# Nanobody mutations against a Chloroflexota acyl carrier protein

The target was an acyl carrier protein from Chloroflexota, a member of a family that shuttles growing fatty acyl chains between enzymes.

Target sequence: MSVSPSVEETVKKIVMRIVRKKEDEYSPNATFEDMKADSLDIVQILVAVEDTYDIEIPDEDLEDVTDMESFVTVIERIIAEKE

Starting nanobody (VHH): QVQLVESGGGLVQAGASLRLSCAASGSALGYSRILGGWYRQAPGKQRELVAAIVSAIPFANYADSVKGRFTISRDRAKNMVYLQMNSLKPEDTAVYYCNFKPFGPDYSEESWGQGTQVTVSS

A model of the two together, with the target as the first chain:
């Protein structure tokens, strides 16, 4: 029996795969710079998340994203607003 | 598709500053994900990334050779990307190209400008 992963768990898997790091290096307080992400990594992460949830994240909703927790929070809100 | 026009290049002495501008227009400007960048190519060398900026998250990265001297910025309202080049060195001499890489479900067509020459004399 499997349980659907949380948004945070899904985002963690996407981010860590794209930045090529082990999942145990993830922290909700890590910034994209802490993860050693470059600009291409970030764009790929955004596209992967949007594809996974079939959502579009407006640029203005991302302007204040600084760390993984704030990124996850934005995604959770947009998924909830889909209704 | 996006049309890109670079400006701001020229001949300057070492230690001077220049600001390059990239004006974007066209149908791809509606993409939600655009990676903007400045590349350069000196004669006989491969084109290299100078700086890249993400449209949504305030994040930019730079080639090691330009860190601390160059700053990339974006004005989304005007569809402009800028490269502020300070403390220019003769080795910065190159043709500088603006690049927009749109990302979307059905498209991945990048756009390049024609380039603007930057020449730094000693």
């Amino acid at each position: 029996m499997s349980v659907s992963p949380s948004v945070e768990e899904t985002v963690k898997k996407i981010v860590m795969r794209i930045v090529r790091k082990k999942e145990d290096e993830y922290s909700p307080n890590a910034t994209f710079e802490d993860m050693k992400a470059d600009s291409l990594d970030i764009v790929q992460i955004l596209v992967a998340v949007e594809d996974t949830y079939d959502i579009e994240i407006p640029d203005e909703d991302l302007e204040d994203v600084t760390d993984m927790e704030s990124f996850v929070t934005v995604i959770e809100r947009i998924i909830a607003e889909k209704e | 598709q996006v049309q890109l026009v670079e400006s701001g290049g020229g001949l300057v002495q070492a230690g001077a500053s220049l600001r390059l501008s990239c004006a974007a227009s066209g149908s791809a400007l509606g993409y939600s994900r655009i990676l903007g960048g400045w590349y350069r190519q000196a004669p006989g060398k491969q084109r290299e990334l100078v700086a890249a900026i993400v449209s949504a998250i305030p994040f930019a990265n730079y080639a090691d050779s330009v860190k601390g001297r160059f700053t990339i910025s974006r004005d989304r309202a005007k569809n402009m990307v800028y490269l502020q080049m300070n403390s220019l060195k003769p080795e910065d001499t190159a043709v500088y190209y603006c690049n927009f890489k749109p990302f979307g479900p059905d498209y991945s067509e990048e756009s390049w400008g024609q380039g603007t020459q930057v020449t730094v004399s000693s």

The target's site combined a largely hydrophobic helical surface (L40, I42, V43, L46, V47) with nearby acidic residues (D38, E50, D59, E63). Residues are numbered sequentially along each chain, without an antibody numbering scheme. All structures and binding effects described here were computed, not measured. Each variant added binder mutations to the baseline, the best design up to that point.

## F59V and F103E

In this model, F59V with F103E appeared to leave the binder worse at binding the target, and the starting design remained the baseline. Binder F59 (CDR2) had rested against target E33, D38, S39 and I42, and F103 (CDR3) against L40 and V43. No reliable complex emerged, but a carboxylate would plausibly suit that hydrophobic pair poorly.

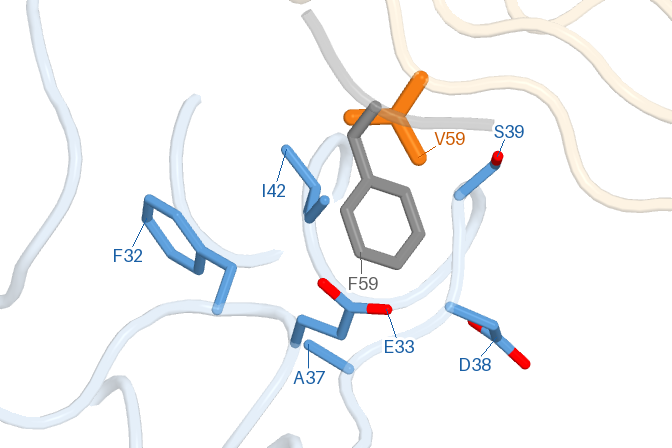
F59V near target D38, S39 and I42, with the old side chain gray, the new one orange and target residues blue. Dashes in these pictures mark polar contacts in a single prediction; the text counts only contacts that most of the models share.

## R33K and V54A

Predicted annotation for R33K with V54A: affinity-enhancing, and both were carried forward. In CDR1, lysine reproduced arginine's contacts with target L46 and V47, its salt bridges to E50 and D59, and its hydrogen bond to the I57 backbone. In CDR2, alanine only grazed target S39, I42 and V43, which valine had pressed against. Binder R76, in the framework, lost its salt bridge to target D59. These contacts did not explain the gain.

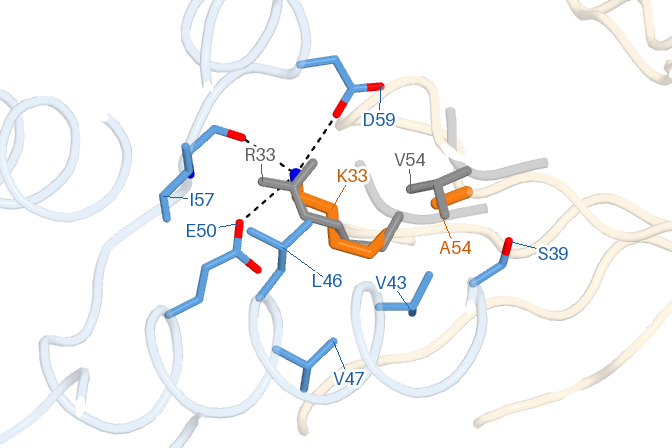
R33K and V54A with target V43, L46, E50 and D59.

## G36L and S55R

The G36L/S55R variant, set against the baseline, was predicted to be a far stronger binder and replaced it. Binder S55 (CDR2) had only brushed target D59, whereas the long, cationic arginine formed a salt bridge with it. Position 36 (CDR1) made no lasting contact as either residue, and binder A52 lost its backbone hydrogen bond to target S39. The new charge pair was the likelier cause, although it was not isolated.

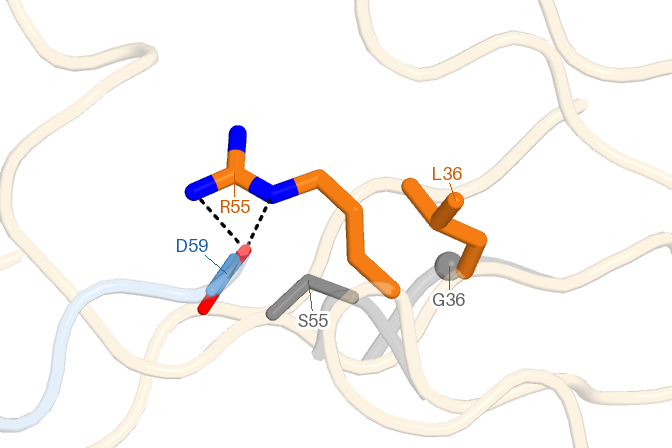
S55R and G36L with target D59.

## I53F and I57V

I53F with I57V appeared, in the model, to leave the binder far worse at binding and was dropped. In CDR2, I53 had grazed target S39, while I57 had nestled among the hydrophobic F32, I42 and L62. With no dependable pose, added bulk at one position could not be distinguished from lost bulk at the other.

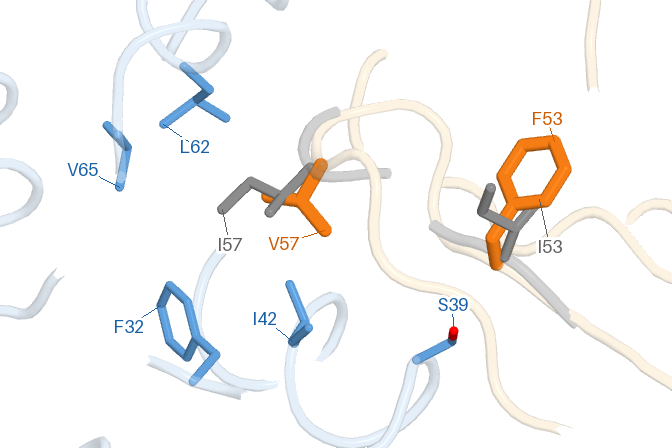
I57V and I53F with target F32, S39, I42 and L62.

## I34K and G104S

Computed annotation for I34K with G104S: strongly affinity-reducing, so the baseline stood. Binder I34 (CDR1) and G104 (CDR3) had only skimmed target V43 and V47, respectively. The variant could not be placed reliably, and such marginal contacts did not account for the loss.

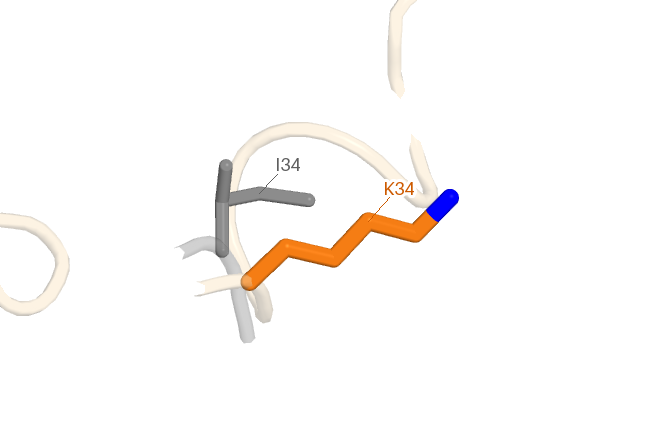
I34K, with no target residue close enough to be drawn.

## I34V and G104R

Against the baseline, I34V/G104R was a weaker binder in the prediction and was not kept. Valine retained the faint contact with target V43, while arginine lost glycine's touch on V47 and found no steady partner. The contacts offered little explanation.

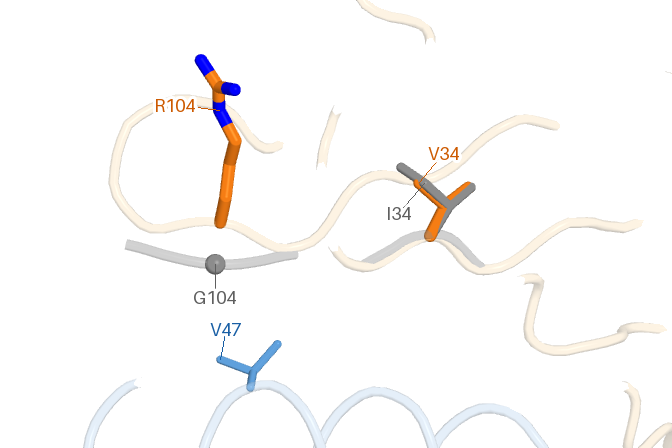
I34V and G104R with target V47.

## A54M and N61D

Modelling suggested that A54M with N61D left the binder far worse at binding, and both were discarded. Methionine extended position 54's contact from target I42 to V43. Aspartate at binder position 61 kept asparagine's hydrogen bonds to target S39 but put a negative charge beside D38, a plausible source of repulsion. Binder K33 also lost its salt bridge to target D59, and binder I57 its contacts with F32 and I42.

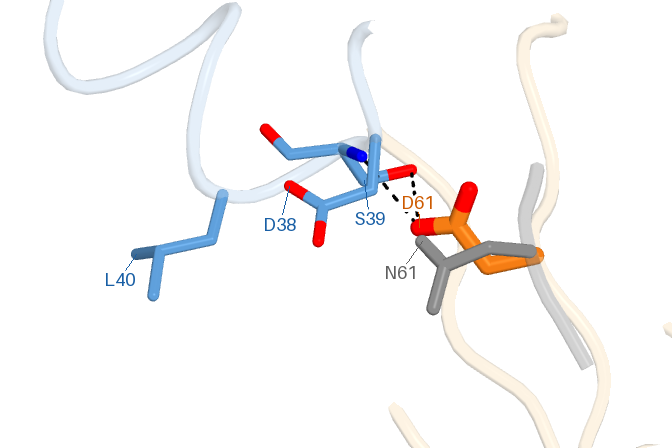
N61D with target D38, S39 and L40.

## I53G and F103P

Predicted annotation for I53G with F103P: strongly affinity-reducing, leaving the baseline unchanged. No trustworthy complex was obtained. Proline removed the aromatic ring that had covered target L40 and V43, and glycine, replacing an isoleucine that hardly reached S39, may have loosened CDR2.

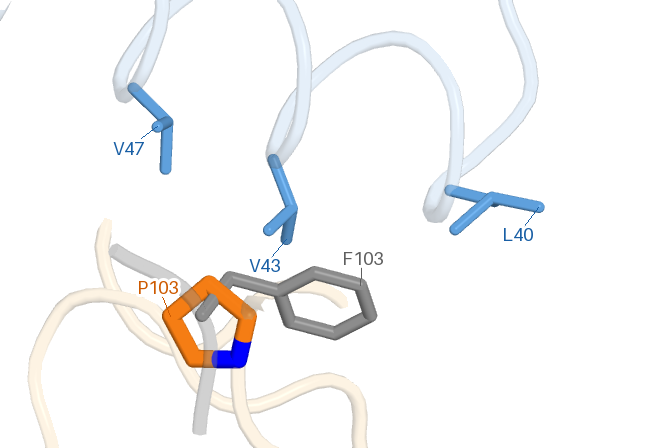
F103P with target L40, V43 and V47.

## L35W and G104A

The L35W/G104A variant was modelled as a far weaker binder than the baseline and was set aside. Binder L35 (CDR1) had lain against target S39, L40 and V43. Tryptophan added a hydrogen bond to S39 but lost V43, and A104 made no stable contact. The large ring may have fitted this surface poorly.

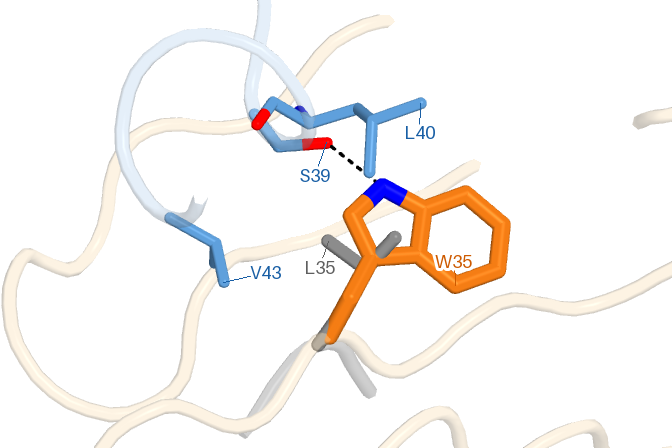
L35W with target S39, L40 and V43.

## I53G and R55Q

In this model, I53G with R55Q appeared to leave the binder far worse at binding, so neither was retained. Neutral glutamine reduced the salt bridge with target D59 to a glancing contact, while G53 grazed S39 as isoleucine had. Binder A52 regained its hydrogen bond to target S39, evidently without compensating. The result was consistent with a role for the charge at 55, though glycine could have contributed.

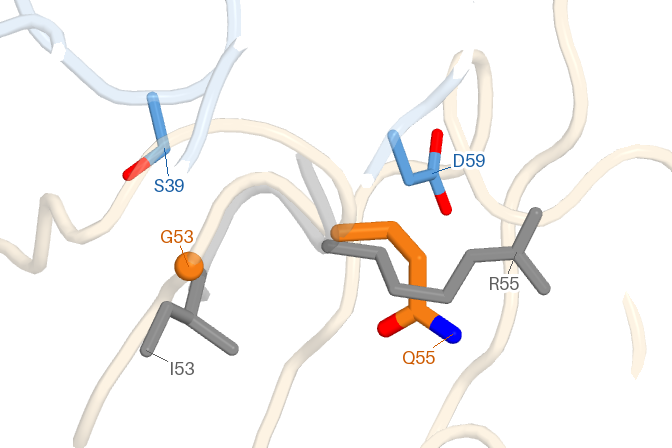
R55Q and I53G with target S39 and D59.

## K101E and F103Y

Computed annotation for K101E with F103Y: affinity-reducing, and the baseline held. Tyrosine covered target L40 and V43 as phenylalanine had, and position 101 (CDR3) had no steady contact either way. The contacts gave no explanation, though charge reversal near an acidic target might have mattered.

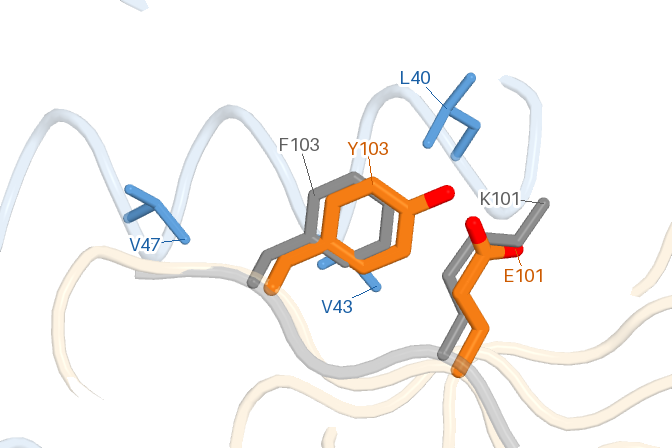
F103Y and K101E with target L40, V43 and V47.

## F59W and F103P

Compared with the baseline, F59W/F103P was expected to be a far weaker binder and was dropped. Tryptophan enlarged the ring that had met target E33, D38 and I42, while proline again removed the ring over L40 and V43. Without a credible pose, neither could be singled out.

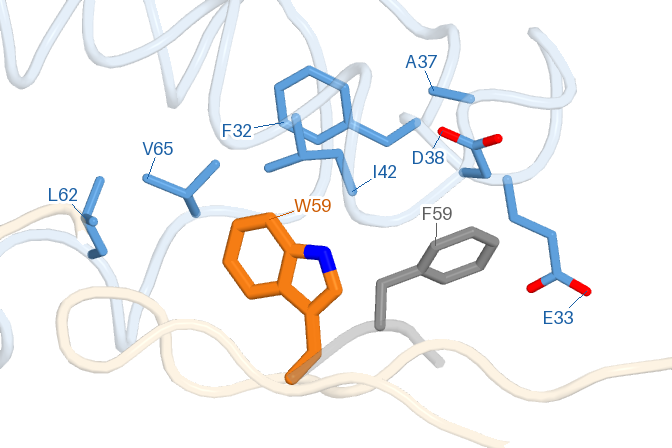
F59W with target F32, E33, D38 and I42.

## L35Y and A56R

L35Y with A56R appeared to make modelled binding far worse and was not adopted. Binder L35 had contacted target S39, L40 and V43, and A56 (CDR2) had sat against D59. Arginine might have complemented that acid, but no reliable complex formed. Either larger side chain could have crowded the interface.

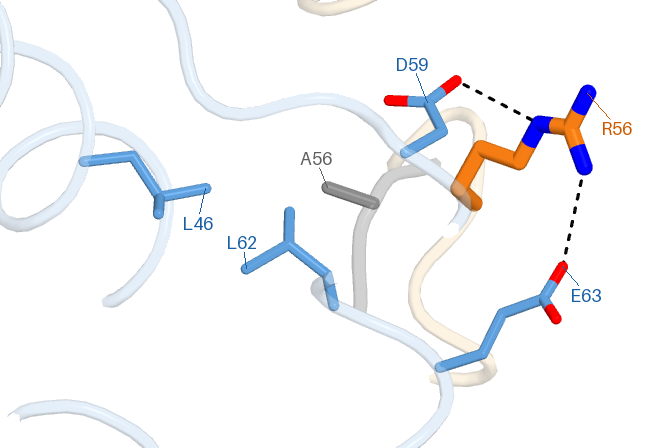
A56R with target L46, D59, L62 and E63.

## A56G and F59W

Predicted annotation for A56G with F59W: strongly affinity-reducing, so the baseline stayed. Without alanine's methyl group, position 56 only skimmed target D59, L62 and E63. Tryptophan kept E33 and I42 and reached T31 and F32, but left D38. The lost methyl or the displaced ring could have been responsible.

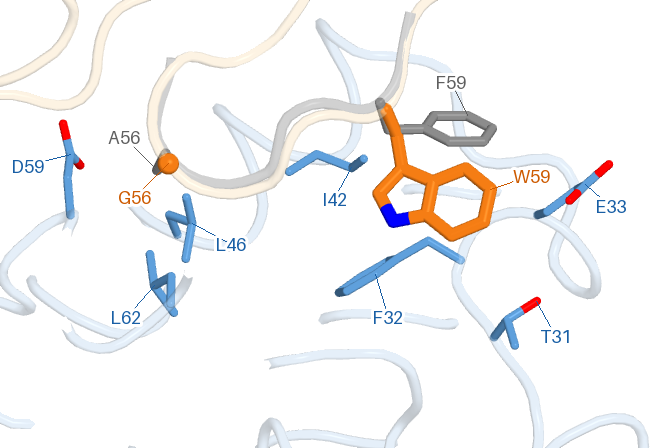
F59W and A56G with target T31, F32, I42 and D59.

## F59V and G104K

The F59V/G104K variant, set against the baseline, was a stronger binder by prediction and became the new baseline. Valine kept target D38 and I42 but released E33, and K104 had no steady partner. CDR1 contacts shifted: binder G30 formed a backbone-to-backbone hydrogen bond with target D59, and binder S32 took over K33's hydrogen bond to the target I57 backbone. K33 and A56 lost their links to target D59.

The smaller valine may have let the loops resettle, or lysine may have offered long-range attraction. F59V's earlier loss had come with F103E and a different baseline.

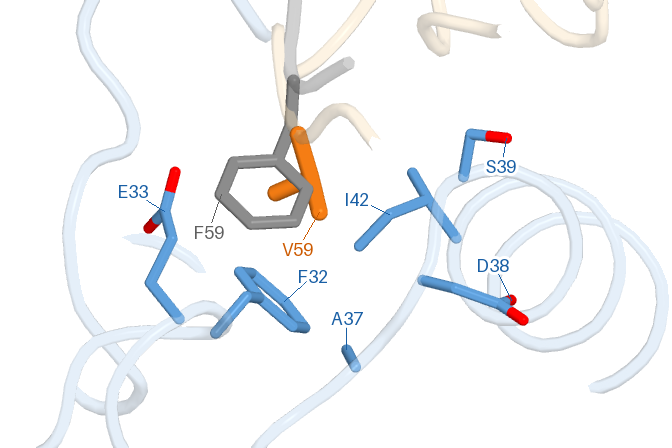
F59V with target E33, D38 and I42.

## G30A and I57V

In this model, G30A with I57V appeared to leave binding about the same, and the baseline was retained. Alanine lost the hydrogen bond to target D59. Valine kept target F32, I42 and L62 but no longer reached V65 and F71. Binder K33 recovered its bonds to target I57 and D59, perhaps offsetting these losses. This tolerance pointed toward I53F in the earlier I53F/I57V loss, although the baselines differed.

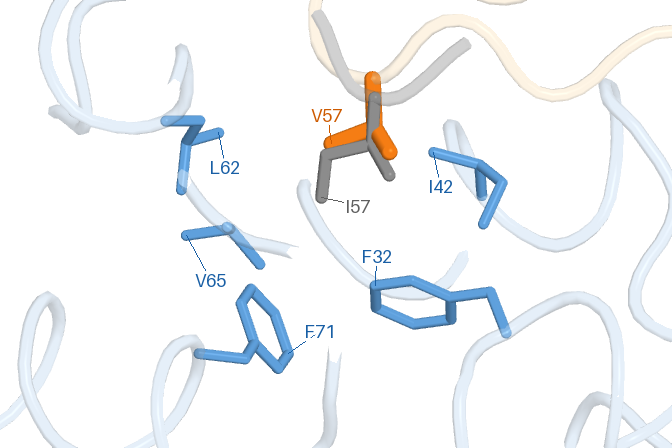
I57V with target F32, I42, L62, V65 and F71.

## L35Y and I53M

Computed annotation for L35Y with I53M: strongly affinity-reducing, and neither was kept. Binder L35 now contacted only target S39, and tyrosine added L40 and V43. Methionine grazed S39 as isoleucine had. The contacts did not explain the loss, which may have reflected strain within the loops.

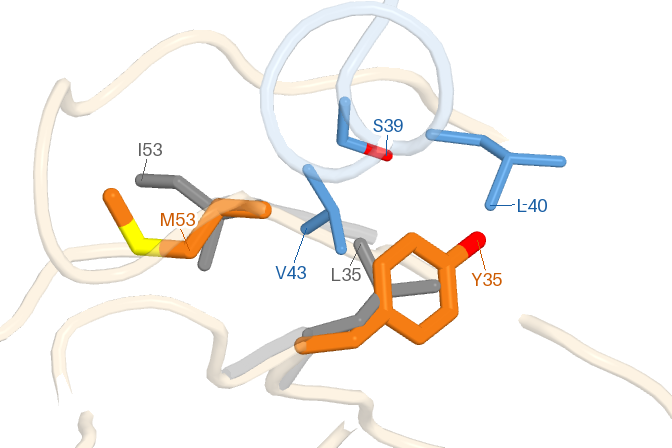
L35Y and I53M with target S39, L40 and V43.

## R55S and F103T

Relative to the baseline, R55S/F103T was predicted to be a far weaker binder and was discarded. Serine replaced the salt bridge to target D59 with a hydrogen bond, and the smaller threonine kept V43 but lost L40. Both the charge pairing and the hydrophobic cover diminished, and either could have mattered.

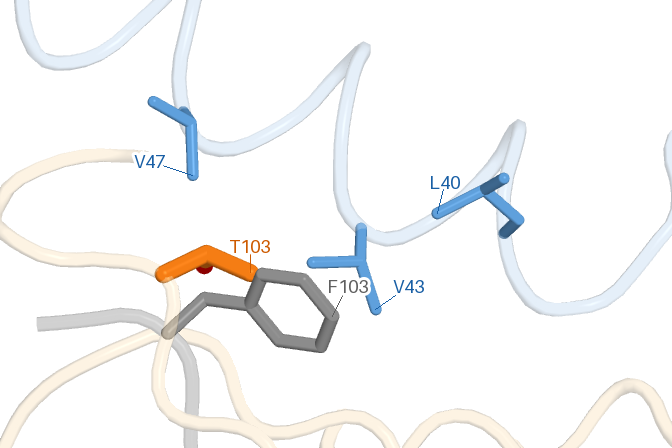
F103T with target L40, V43 and V47.

## I34V and L35F

I34V with L35F appeared in the model to leave the binder far worse at binding, and the baseline stood. V34 still skimmed target V43. Phenylalanine added L40 and V43 to leucine's contact with S39, but binder A56 lost target L62, and binder I57 lost V65 and F71. The ring may have shifted CDR2 away from its hydrophobic partners.

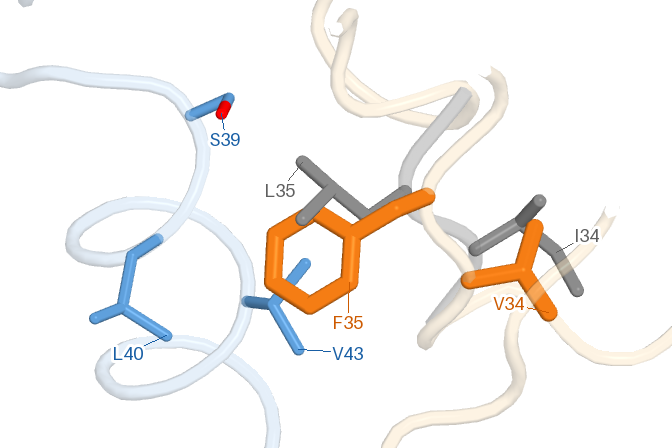
L35F and I34V with target S39, L40 and V43.

## The resulting design

The best design carried R33K, G36L, V54A, S55R, F59V and G104K. It was predicted to bind far better than the start, with a confidently modelled interface.

Final sequence: QVQLVESGGGLVQAGASLRLSCAASGSALGYSKILLGWYRQAPGKQRELVAAIARAIPVANYADSVKGRFTISRDRAKNMVYLQMNSLKPEDTAVYYCNFKPFKPDYSEESWGQGTQVTVSS

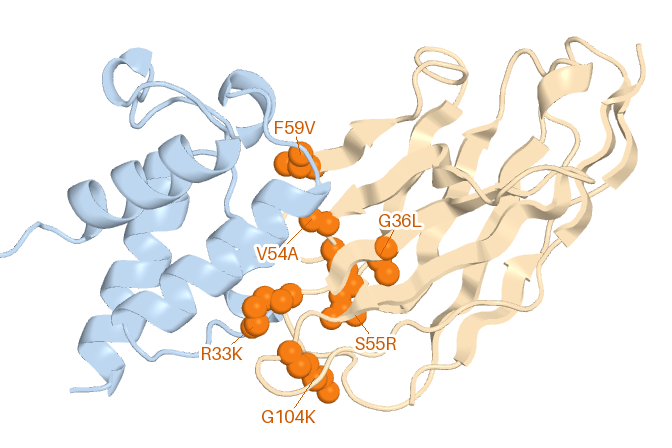
The final complex, with the target pale blue, the binder pale orange and side chains that differ from the start as orange spheres.

## What the target wants

The predictions favored positive binder side chains facing the target's acids: K33 at E50, and R55 and framework R76 at D59. They favored an aliphatic residue at binder position 57 among target F32, I42, L62, V65 and F71, and phenylalanine at 103 over L40 and V43. Compact residues suited binder positions 54, 56 and 59, while neutral N61 hydrogen-bonded to target S39 beside D38.

The predictions disfavored aromatic rings at binder position 35, tryptophan at 59, an acid at 61, loss of charge at 55, and replacement of F103. Every variant altering I53 or I34 also fared worse despite their minimal target contact, perhaps because they supported the loops. Since mutations always came in pairs, these single-position preferences remain inferences.